Designing a minibinder for a Veillonella laccase domain-containing protein

The target is a laccase domain-containing protein from Veillonella sp., and the sequence used may be just one domain of it. The site spans several strands and their neighbouring helices and loops.

Target sequence: DCVPVGIYDPVHHVVATVHAGWRGAIGHLPVITIEAMQRDFGTRFEDCYVYLGPSIGPKSFEVNQELADTFTDEWKKITDANSDELVRYIVRDGASKATPHVELWRFIEEDLLQRGVPKDQICIGGTDSMTDENCFSYRREHGKTGRMALFGMLEKR

Starting binder, 84 residues: DRLAFFMVPLSILDELYKEIKKDINKDLKVSIHKFNIKKPDVAPLFLIGKKKVIDKNIDKYIDLIKKLAKDKKEEFYIFSIDIN

A model of the two together, with the target as the first chain:
Amino acid sequence: DCVPVGIYDPVHHVVATVHAGWRGAIGHLPVITIEAMQRDFGTRFEDCYVYLGPSIGPKSFEVNQELADTFTDEWKKITDANSDELVRYIVRDGASKATPHVELWRFIEEDLLQRGVPKDQICIGGTDSMTDENCFSYRREHGKTGRMALFGMLEKR
Amino acid sequence: DRLAFFMVPLSILDELYKEIKKDINKDLKVSIHKFNIKKPDVAPLFLIGKKKVIDKNIDKYIDLIKKLAKDKKEEFYIFSIDIN
Repeated sequence: DCVPVGIYDPVHHVVATVHAGWRGAIGHLPVITIEAMQRDFGTRFEDCYVYLGPSIGPKSFEVNQELADTFTDEWKKITDANSDELVRYIVRDGASKATPHVELWRFIEEDLLQRGVPKDQICIGGTDSMTDENCFSYRREHGKTGRMALFGMLEKR
Repeated sequence: DRLAFFMVPLSILDELYKEIKKDINKDLKVSIHKFNIKKPDVAPLFLIGKKKVIDKNIDKYIDLIKKLAKDKKEEFYIFSIDIN
């Protein structure tokens, strides 16, 4: 139930990884991460490259109506685009009624686009090929930044 | 299966892969992806395999990435945020 998000600022040589489940997506965690990069390193949204990797669990995430409505409300705060791109009603095998599903990757993409990450710098990879039990994202669960980072500065190529 | 995700500098990718492939078998695979629309200096790298195998080896691979990046004088700042 999460999208691995890789973020790269080539100007300041900052790499971030973000584990965005539905709570992280609706809470704008990828945007918050770039805002933290901006605060700490001077990162600009327009310079960022973003990789939206294979989803953890189904790509179209089934939710109850209350959560679907919450996602729709958040979507309308960030964009004028039709919410049909975000919330889809799908009839599951053996079901008699369509249920709402949220496209987490689409919310994350739109969130970033609206803040200025160029569309041609966002790469969407993967399909619904993994489950929560089979997914491990490298993370340090703290909001700190600085020179304790895992990698050093990139040399120019 | 479990998936581990890294953003690694291209300059260390070949050496990193040489070490990871020593561990590749039916229980551990590696998948290297690209930013298909531009050519940044990093690549997404996924380790795919049995939970136990990935968990046992993950710190080794983190340490290896740090060492290789230092040897190549690559400097990144890595952080992640989890809202849980």

All structures and outcomes here are computed, not measured, so real binding may differ. Each mutant is made from, and compared with, the reference: the best design so far. Edited residues always belong to the binder.

1. Ala69, in helix 2, has no steady target contact, while loop residue Phe79 touches target Ala16, Thr33, Ala36 and Met37. Would Ala69Leu + Phe79Tyr leave binding unaffected? No, binding is predicted to rise. In a shifted pose, Leu69 grazes target Ala149, and Tyr79 reaches target Phe41 and hydrogen-bonds to Asp40. Tyrosine keeps the ring and adds a hydroxyl, which may suit this partly polar patch, though neither edit is tested alone. Both enter the reference.

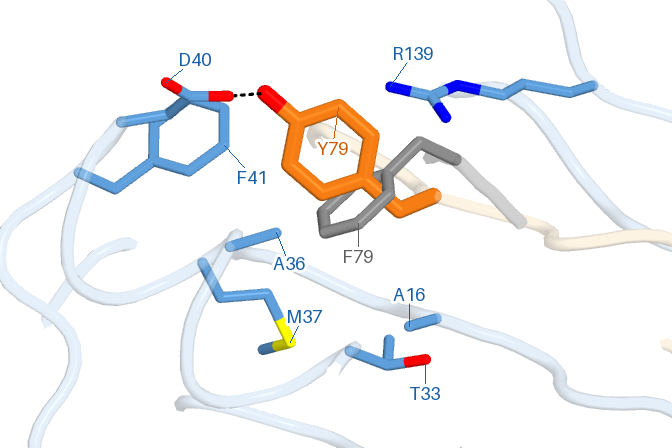
Phe79Tyr near target Ala16, Met37, Asp40 and Phe41, with the old side chain gray, the new one orange and the target's residues blue. Here and below, any dashes link polar atoms that lie close in one sampled model; only those that persist from model to model count as bonds in the text.

2. In helix 2, Ile65 and Leu69 just brush target Phe151 and Ala149, respectively. Does the Ile65Leu + Leu69Pro mutant lose affinity? Yes, a large loss is predicted, with no reliable placement on the target. Proline lacks the backbone NH that a helix needs, so the fold may suffer, although Leu65 could contribute.

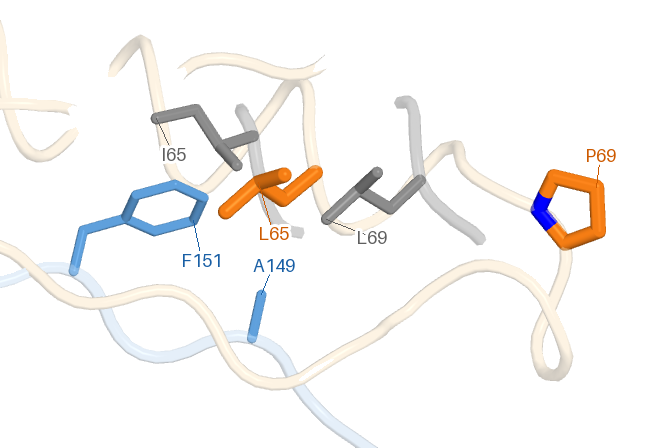
Ile65Leu + Leu69Pro beside target Ala149 and Phe151.

3. In strand 1, Ala4 touches target Met153, and Phe5 covers target Pro4, Val5, Gly6 and Thr17. Loop residue Ile81 meets target Leu29 and Thr33. After Ala4Gly + Phe5Arg + Ile81Met, does the binder bind more or less avidly? Far less avidly, the model suggests, and no dependable complex emerges. Putting a charge on a largely nonpolar patch is a plausible cause, but glycine may also loosen the strand.

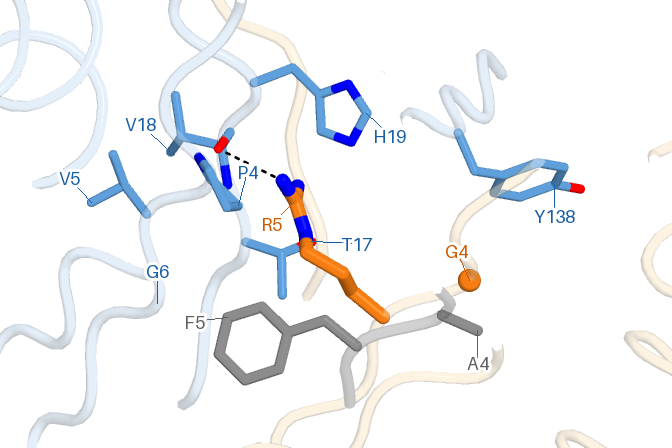
Ala4Gly + Phe5Arg near target Pro4, Val5, Gly6 and Thr17.

4. Loop residue Lys38 touches target Tyr49 and forms a salt bridge with Asp120, while Val42, in strand 3, rests against target Tyr8. Does Lys38Ser + Val42Trp improve recognition of the target? No, predicted recognition worsens sharply, leaving the binder's position uncertain. Serine cannot form the salt bridge, and tryptophan may be too bulky; either could be responsible.

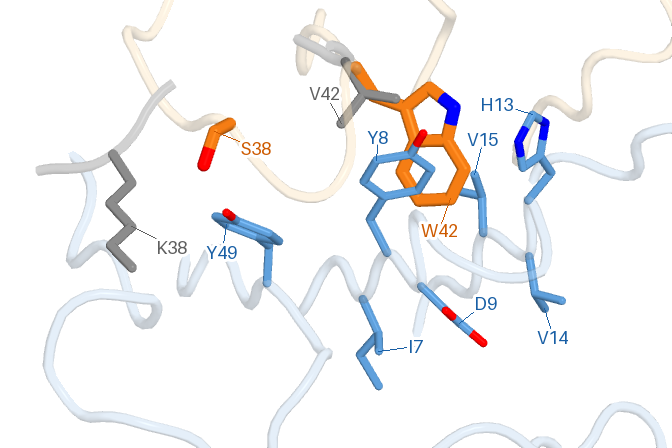
Lys38Ser + Val42Trp, with target Tyr8, Val15 and Tyr49.

5. Tyr79 sits against target Ala16, Ala36, Met37 and Phe41, hydrogen-bonds to Asp40, and pairs its backbone with Val15 and Thr17. Is it true that Tyr79Arg would leave binding unaffected? No, computed binding drops steeply, and no trustworthy arrangement is found. Although arginine could in principle pair with target Asp40, the mostly nonpolar surroundings probably favor a ring, as in phenylalanine or tyrosine.

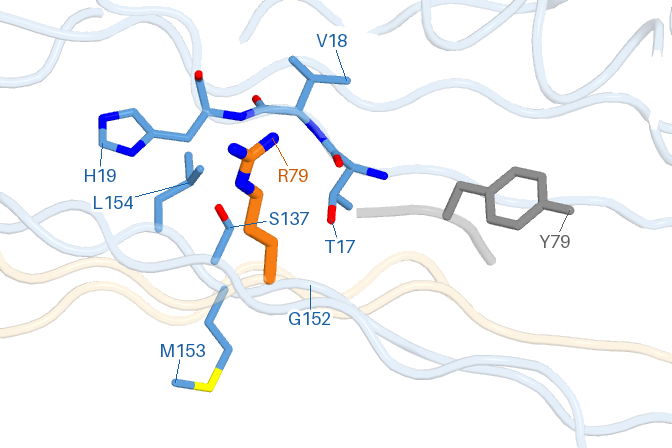
Tyr79Arg, with target Thr17, Val18 and His19.

6. Loop residue Phe35 lies across target Tyr49, Val50, Tyr51 and Cys123. Ser80, also in a loop, only skims target Thr17, Tyr138 and nearby residues. Does the Phe35Met + Ser80Leu mutant lose affinity? Yes, much of the expected affinity goes, and the model cannot settle on a placement. Flexible methionine may be a poor substitute for a flat ring among tyrosines, though Leu80 could also interfere.

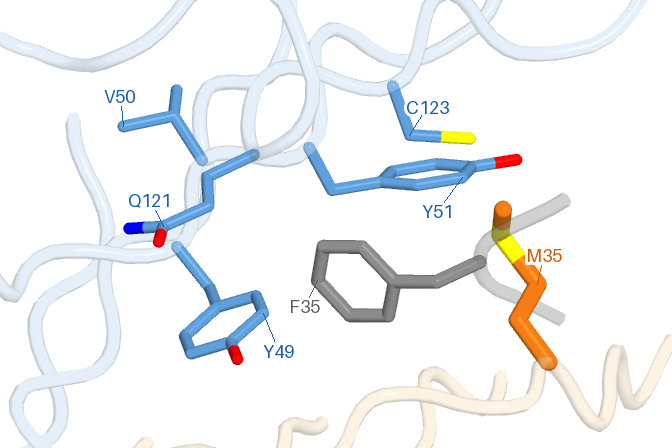
Phe35Met beside target Tyr49, Val50, Tyr51 and Cys123.

7. Loop residue Asp41 leans against target Tyr8 and hydrogen-bonds to it. After Asp41Ser, is binding more or less avid? Less avid, according to the prediction. Serine keeps a hydrogen bond to Tyr8 but loses the packing, and in the shifted pose binder Tyr79 loses its backbone bond to target Thr17. Aspartate's size or charge may help seat this loop.

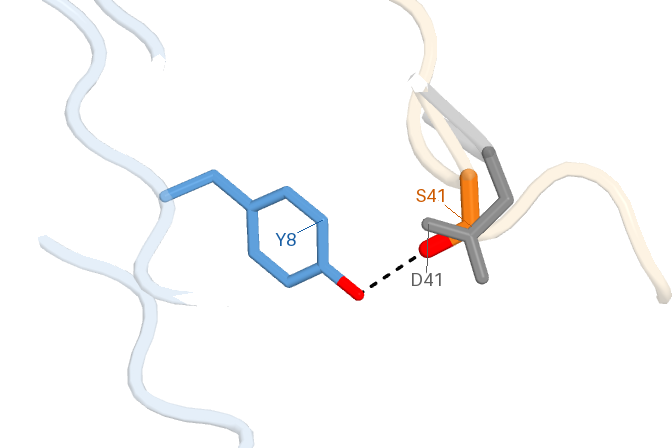
Asp41Ser beside target Tyr8.

8. Phe35 covers target Tyr49, Val50, Tyr51 and Cys123. Does Phe35His improve recognition? No, modelled recognition is far worse. His35 keeps both tyrosines and hydrogen-bonds to Tyr51, but loses Val50 and Cys123. The pose moves, and binder His33 loses its own hold on target Tyr51. A large nonpolar ring seems to be worth more here than a new hydrogen bond.

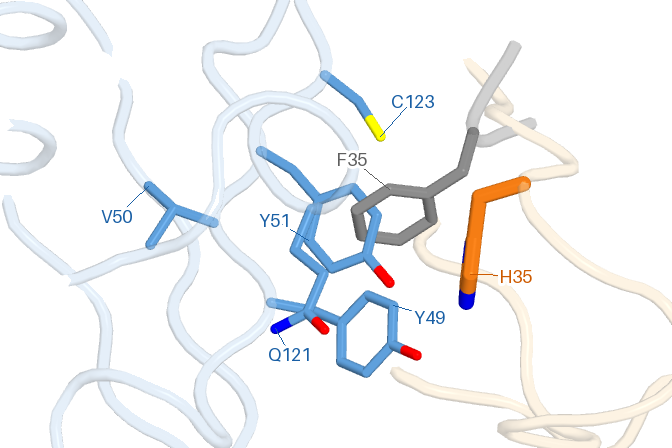
Phe35His against target Tyr49, Val50, Tyr51 and Cys123.

9. Met7, in strand 1, touches target Gly6 and Val15, and Ile58, in helix 2, touches target Met153. Would Met7Leu + Ile58Ser leave binding unaffected? No, binding is expected to fall greatly, with no convincing complex. Branched leucine may fit less well than slender methionine, while serine removes nonpolar bulk from the helix. Their effects cannot be separated.

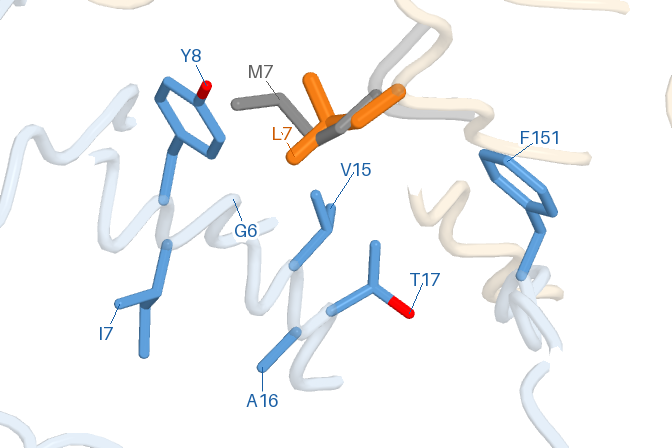
Met7Leu near target Gly6, Tyr8 and Val15.

10. Arg2, in strand 1, touches target Phe136 and forms a salt bridge with Glu155. Does the Arg2Asn mutant lose affinity? No, it gains predicted affinity. Asn2 only brushes target Tyr138, but the pose shifts and binder Lys38 adds a backbone hydrogen bond to target Asp120. Giving up the salt bridge may let the binder settle better elsewhere. Asn2 is carried forward.

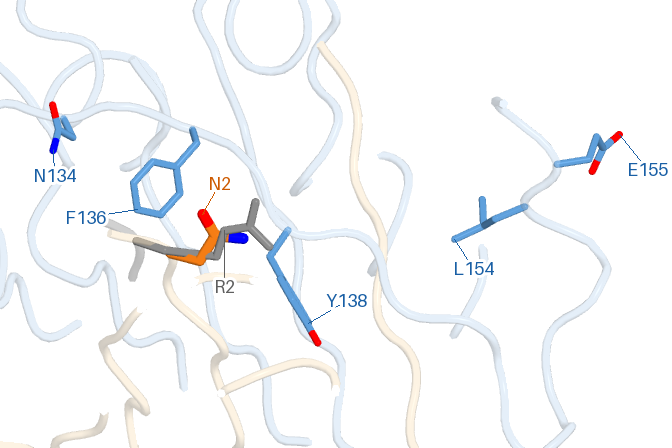
Arg2Asn near target Phe136, Tyr138 and Glu155.

11. Leu3, in strand 1, touches target Pro4, Ile56 and Met130, while Ser31, in strand 2, has no steady partner. Loop residue Tyr77 meets target Val14 and Phe41 and makes backbone bonds to His13 and Val15. After Leu3Ile + Ser31Trp + Tyr77Met, is binding more or less avid? Much less avid, in the model. Ile3 merely grazes Ile56, Trp31 finds no partner, and Met77 keeps only Val15 and Phe41. Binder Phe5 also slips off target Pro4, and binder Lys38 loses its backbone bond. The loss may be spread across the shifted interface.

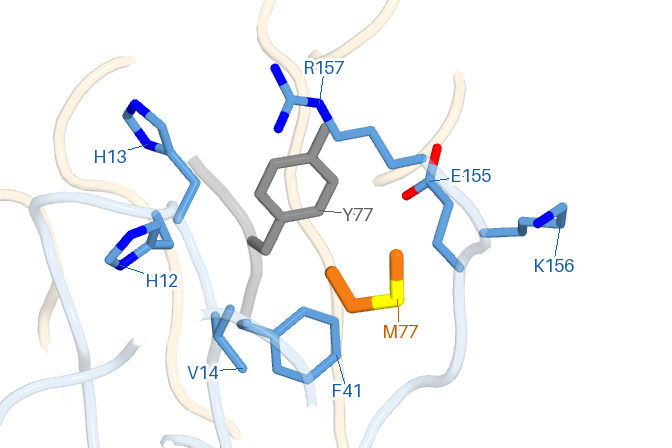
Tyr77Met near target His13, Val14 and Phe41.

12. Met7 touches target Gly6 and Val15, and loop residue Pro40 touches target Tyr8 and Tyr49. Phe46, in strand 3, spans target Pro4, Tyr51, Gly53, Pro54 and Met130. Does Met7Ile + Pro40Ile + Phe46Pro improve recognition? No, computed recognition deteriorates badly, and no placement is credible. Proline removes a broad aromatic contact and may disrupt the strand, but the other edits could share the blame.

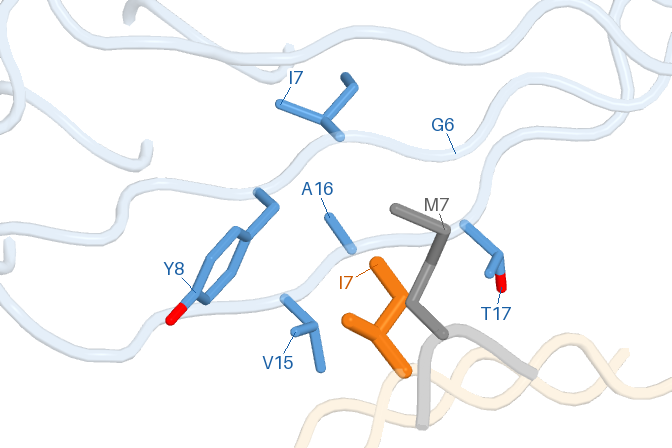
Met7Ile beside target Gly6, Tyr8 and Val15.

13. Ala4 now touches target Tyr138, and loop residue Asn36 touches target Cys123. Tyr77 meets target Val14 and Phe41, with backbone bonds to His13 and Val15. Is it true that Ala4Asp + Asn36Asp + Tyr77Lys would leave binding unaffected? No, predicted binding rises. The pose shifts: Asp4 hydrogen-bonds to target His19, which binder Phe5 now touches too. Asp36 stays against Cys123, and Lys77 has no steady contact. The new hold on His19 may help, but no edit can be credited alone. All three join the reference.

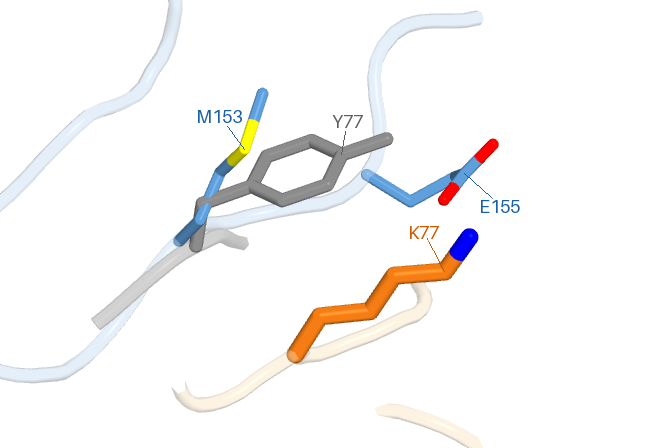
Tyr77Lys, with target Met153 and Glu155.

14. Leu3 touches target Pro4. Loop residue His33 lies against target Tyr51, Pro54 and Ser129, hydrogen-bonding to Tyr51 and the Ser129 backbone. Does the Leu3Val + His33Val mutant lose affinity? Yes, a loss is predicted. Val3 moves to target Ile56, and Val33 only skims Tyr51 and a few other target residues. Valine's side chain cannot make histidine's hydrogen bonds, which may explain why the neighbouring binder residues Asp36 and Ile37 lose contacts.

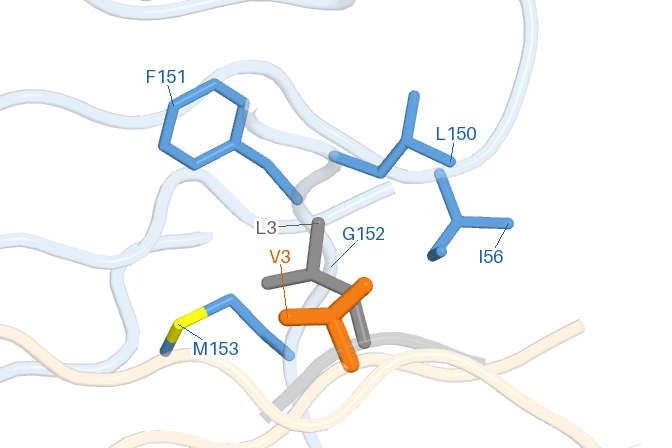
Leu3Val near target Ile56, Phe151 and Met153.

15. Lys77 has no steady contact with the target. After Lys77Ala, is binding more or less avid? Far less avid, the prediction says. Yet Ala77 touches target Val14 and Phe41 and makes backbone bonds to His13 and Val15, much as tyrosine did. The pose shifts, and binder Lys38 loses its backbone bond to target Asp120. These contacts do not readily explain so large a drop.

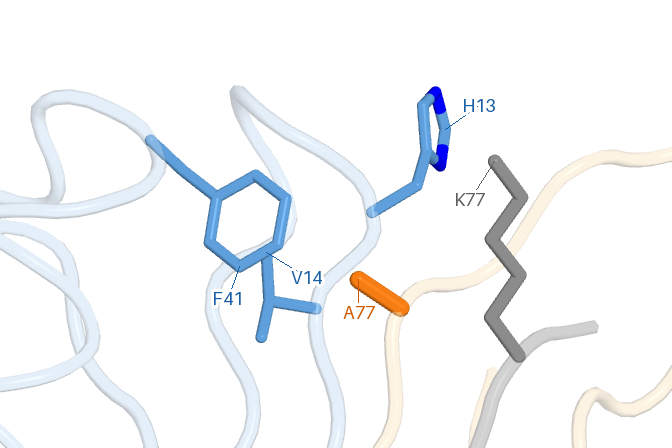
Lys77Ala beside target His13, Val14 and Phe41.

16. Val42 rests against target Tyr8, Ile81 now just brushes target Ala36, Arg39 and Asp40, and terminal Asn84 has no steady partner. Does Val42Ala + Ile81Leu + Asn84Asp improve recognition? No, expected recognition is much poorer. Ala42 keeps Tyr8, Leu81 makes backbone bonds to target Val15 and Thr17, and Asp84 grazes target His19 and Leu29. However, binder Asp4 loses its bond to His19, and binder Phe5 leaves target Pro4 and Val5. The rearranged tail may come at strand 1's expense.

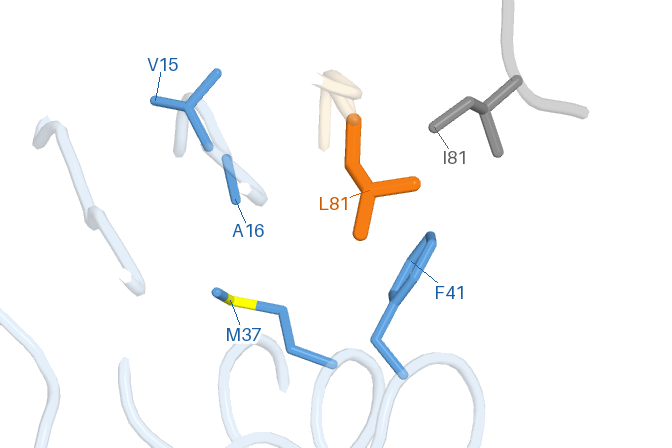
Ile81Leu near target Val15, Ala16, Met37 and Phe41.

17. His33 touches target Pro54 and hydrogen-bonds to Tyr51 and the Ser129 backbone. Would His33Val alone leave binding unaffected? No, modelled binding drops heavily. Val33 contacts only target Met130, and binder residues 36 to 38 lose contacts with target Cys123 and Asp120. Histidine's polar ring probably anchors this loop. The loss is greater than in mutant 14, so Val3 may have partly compensated there.

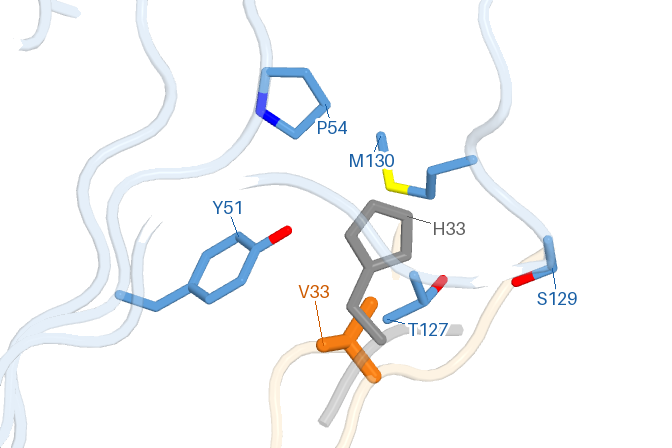
His33Val near target Tyr51, Pro54, Ser129 and Met130.

The best design overall is mutant 13, carrying Arg2Asn + Ala4Asp + Asn36Asp + Ala69Leu + Tyr77Lys + Phe79Tyr. It is predicted to bind far better than the start, with a confidently modelled interface.

Final sequence: DNLDFFMVPLSILDELYKEIKKDINKDLKVSIHKFDIKKPDVAPLFLIGKKKVIDKNIDKYIDLIKKLLKDKKEEFKIYSIDIN

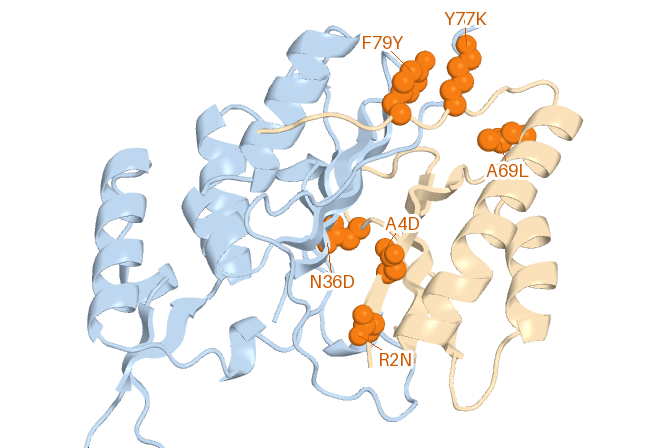
The final complex, with the target pale blue, the binder pale orange and the side chains that differ from the start as orange spheres.

The predictions favor a binder that holds the target's strands with rings and well-placed polar groups. Single edits support a large nonpolar ring at binder position 35, over target Tyr49 to Tyr51; a hydrogen-bonding histidine at 33, by target Tyr51 and Ser129; and aspartate at 41, against target Tyr8. They also favor tyrosine over arginine at 79, asparagine over arginine at 2, and lysine over alanine at 77.

Other contacts look worth keeping, though they were edited only in combination. Binder Phe5, Met7 and Phe46 supply nonpolar cover around target Pro4, Gly6, Val15 and Tyr51, and compact Pro40 and Val42 flank target Tyr8. Binder Asp4 offers a hydrogen bond to target His19, and binder Lys38 a positive charge to target Asp120.

The predictions argue against trading interface rings for charged or smaller side chains and, less directly, against proline within a helix or strand. Above all, they discourage adding a local contact that pulls the binder away from its anchors elsewhere.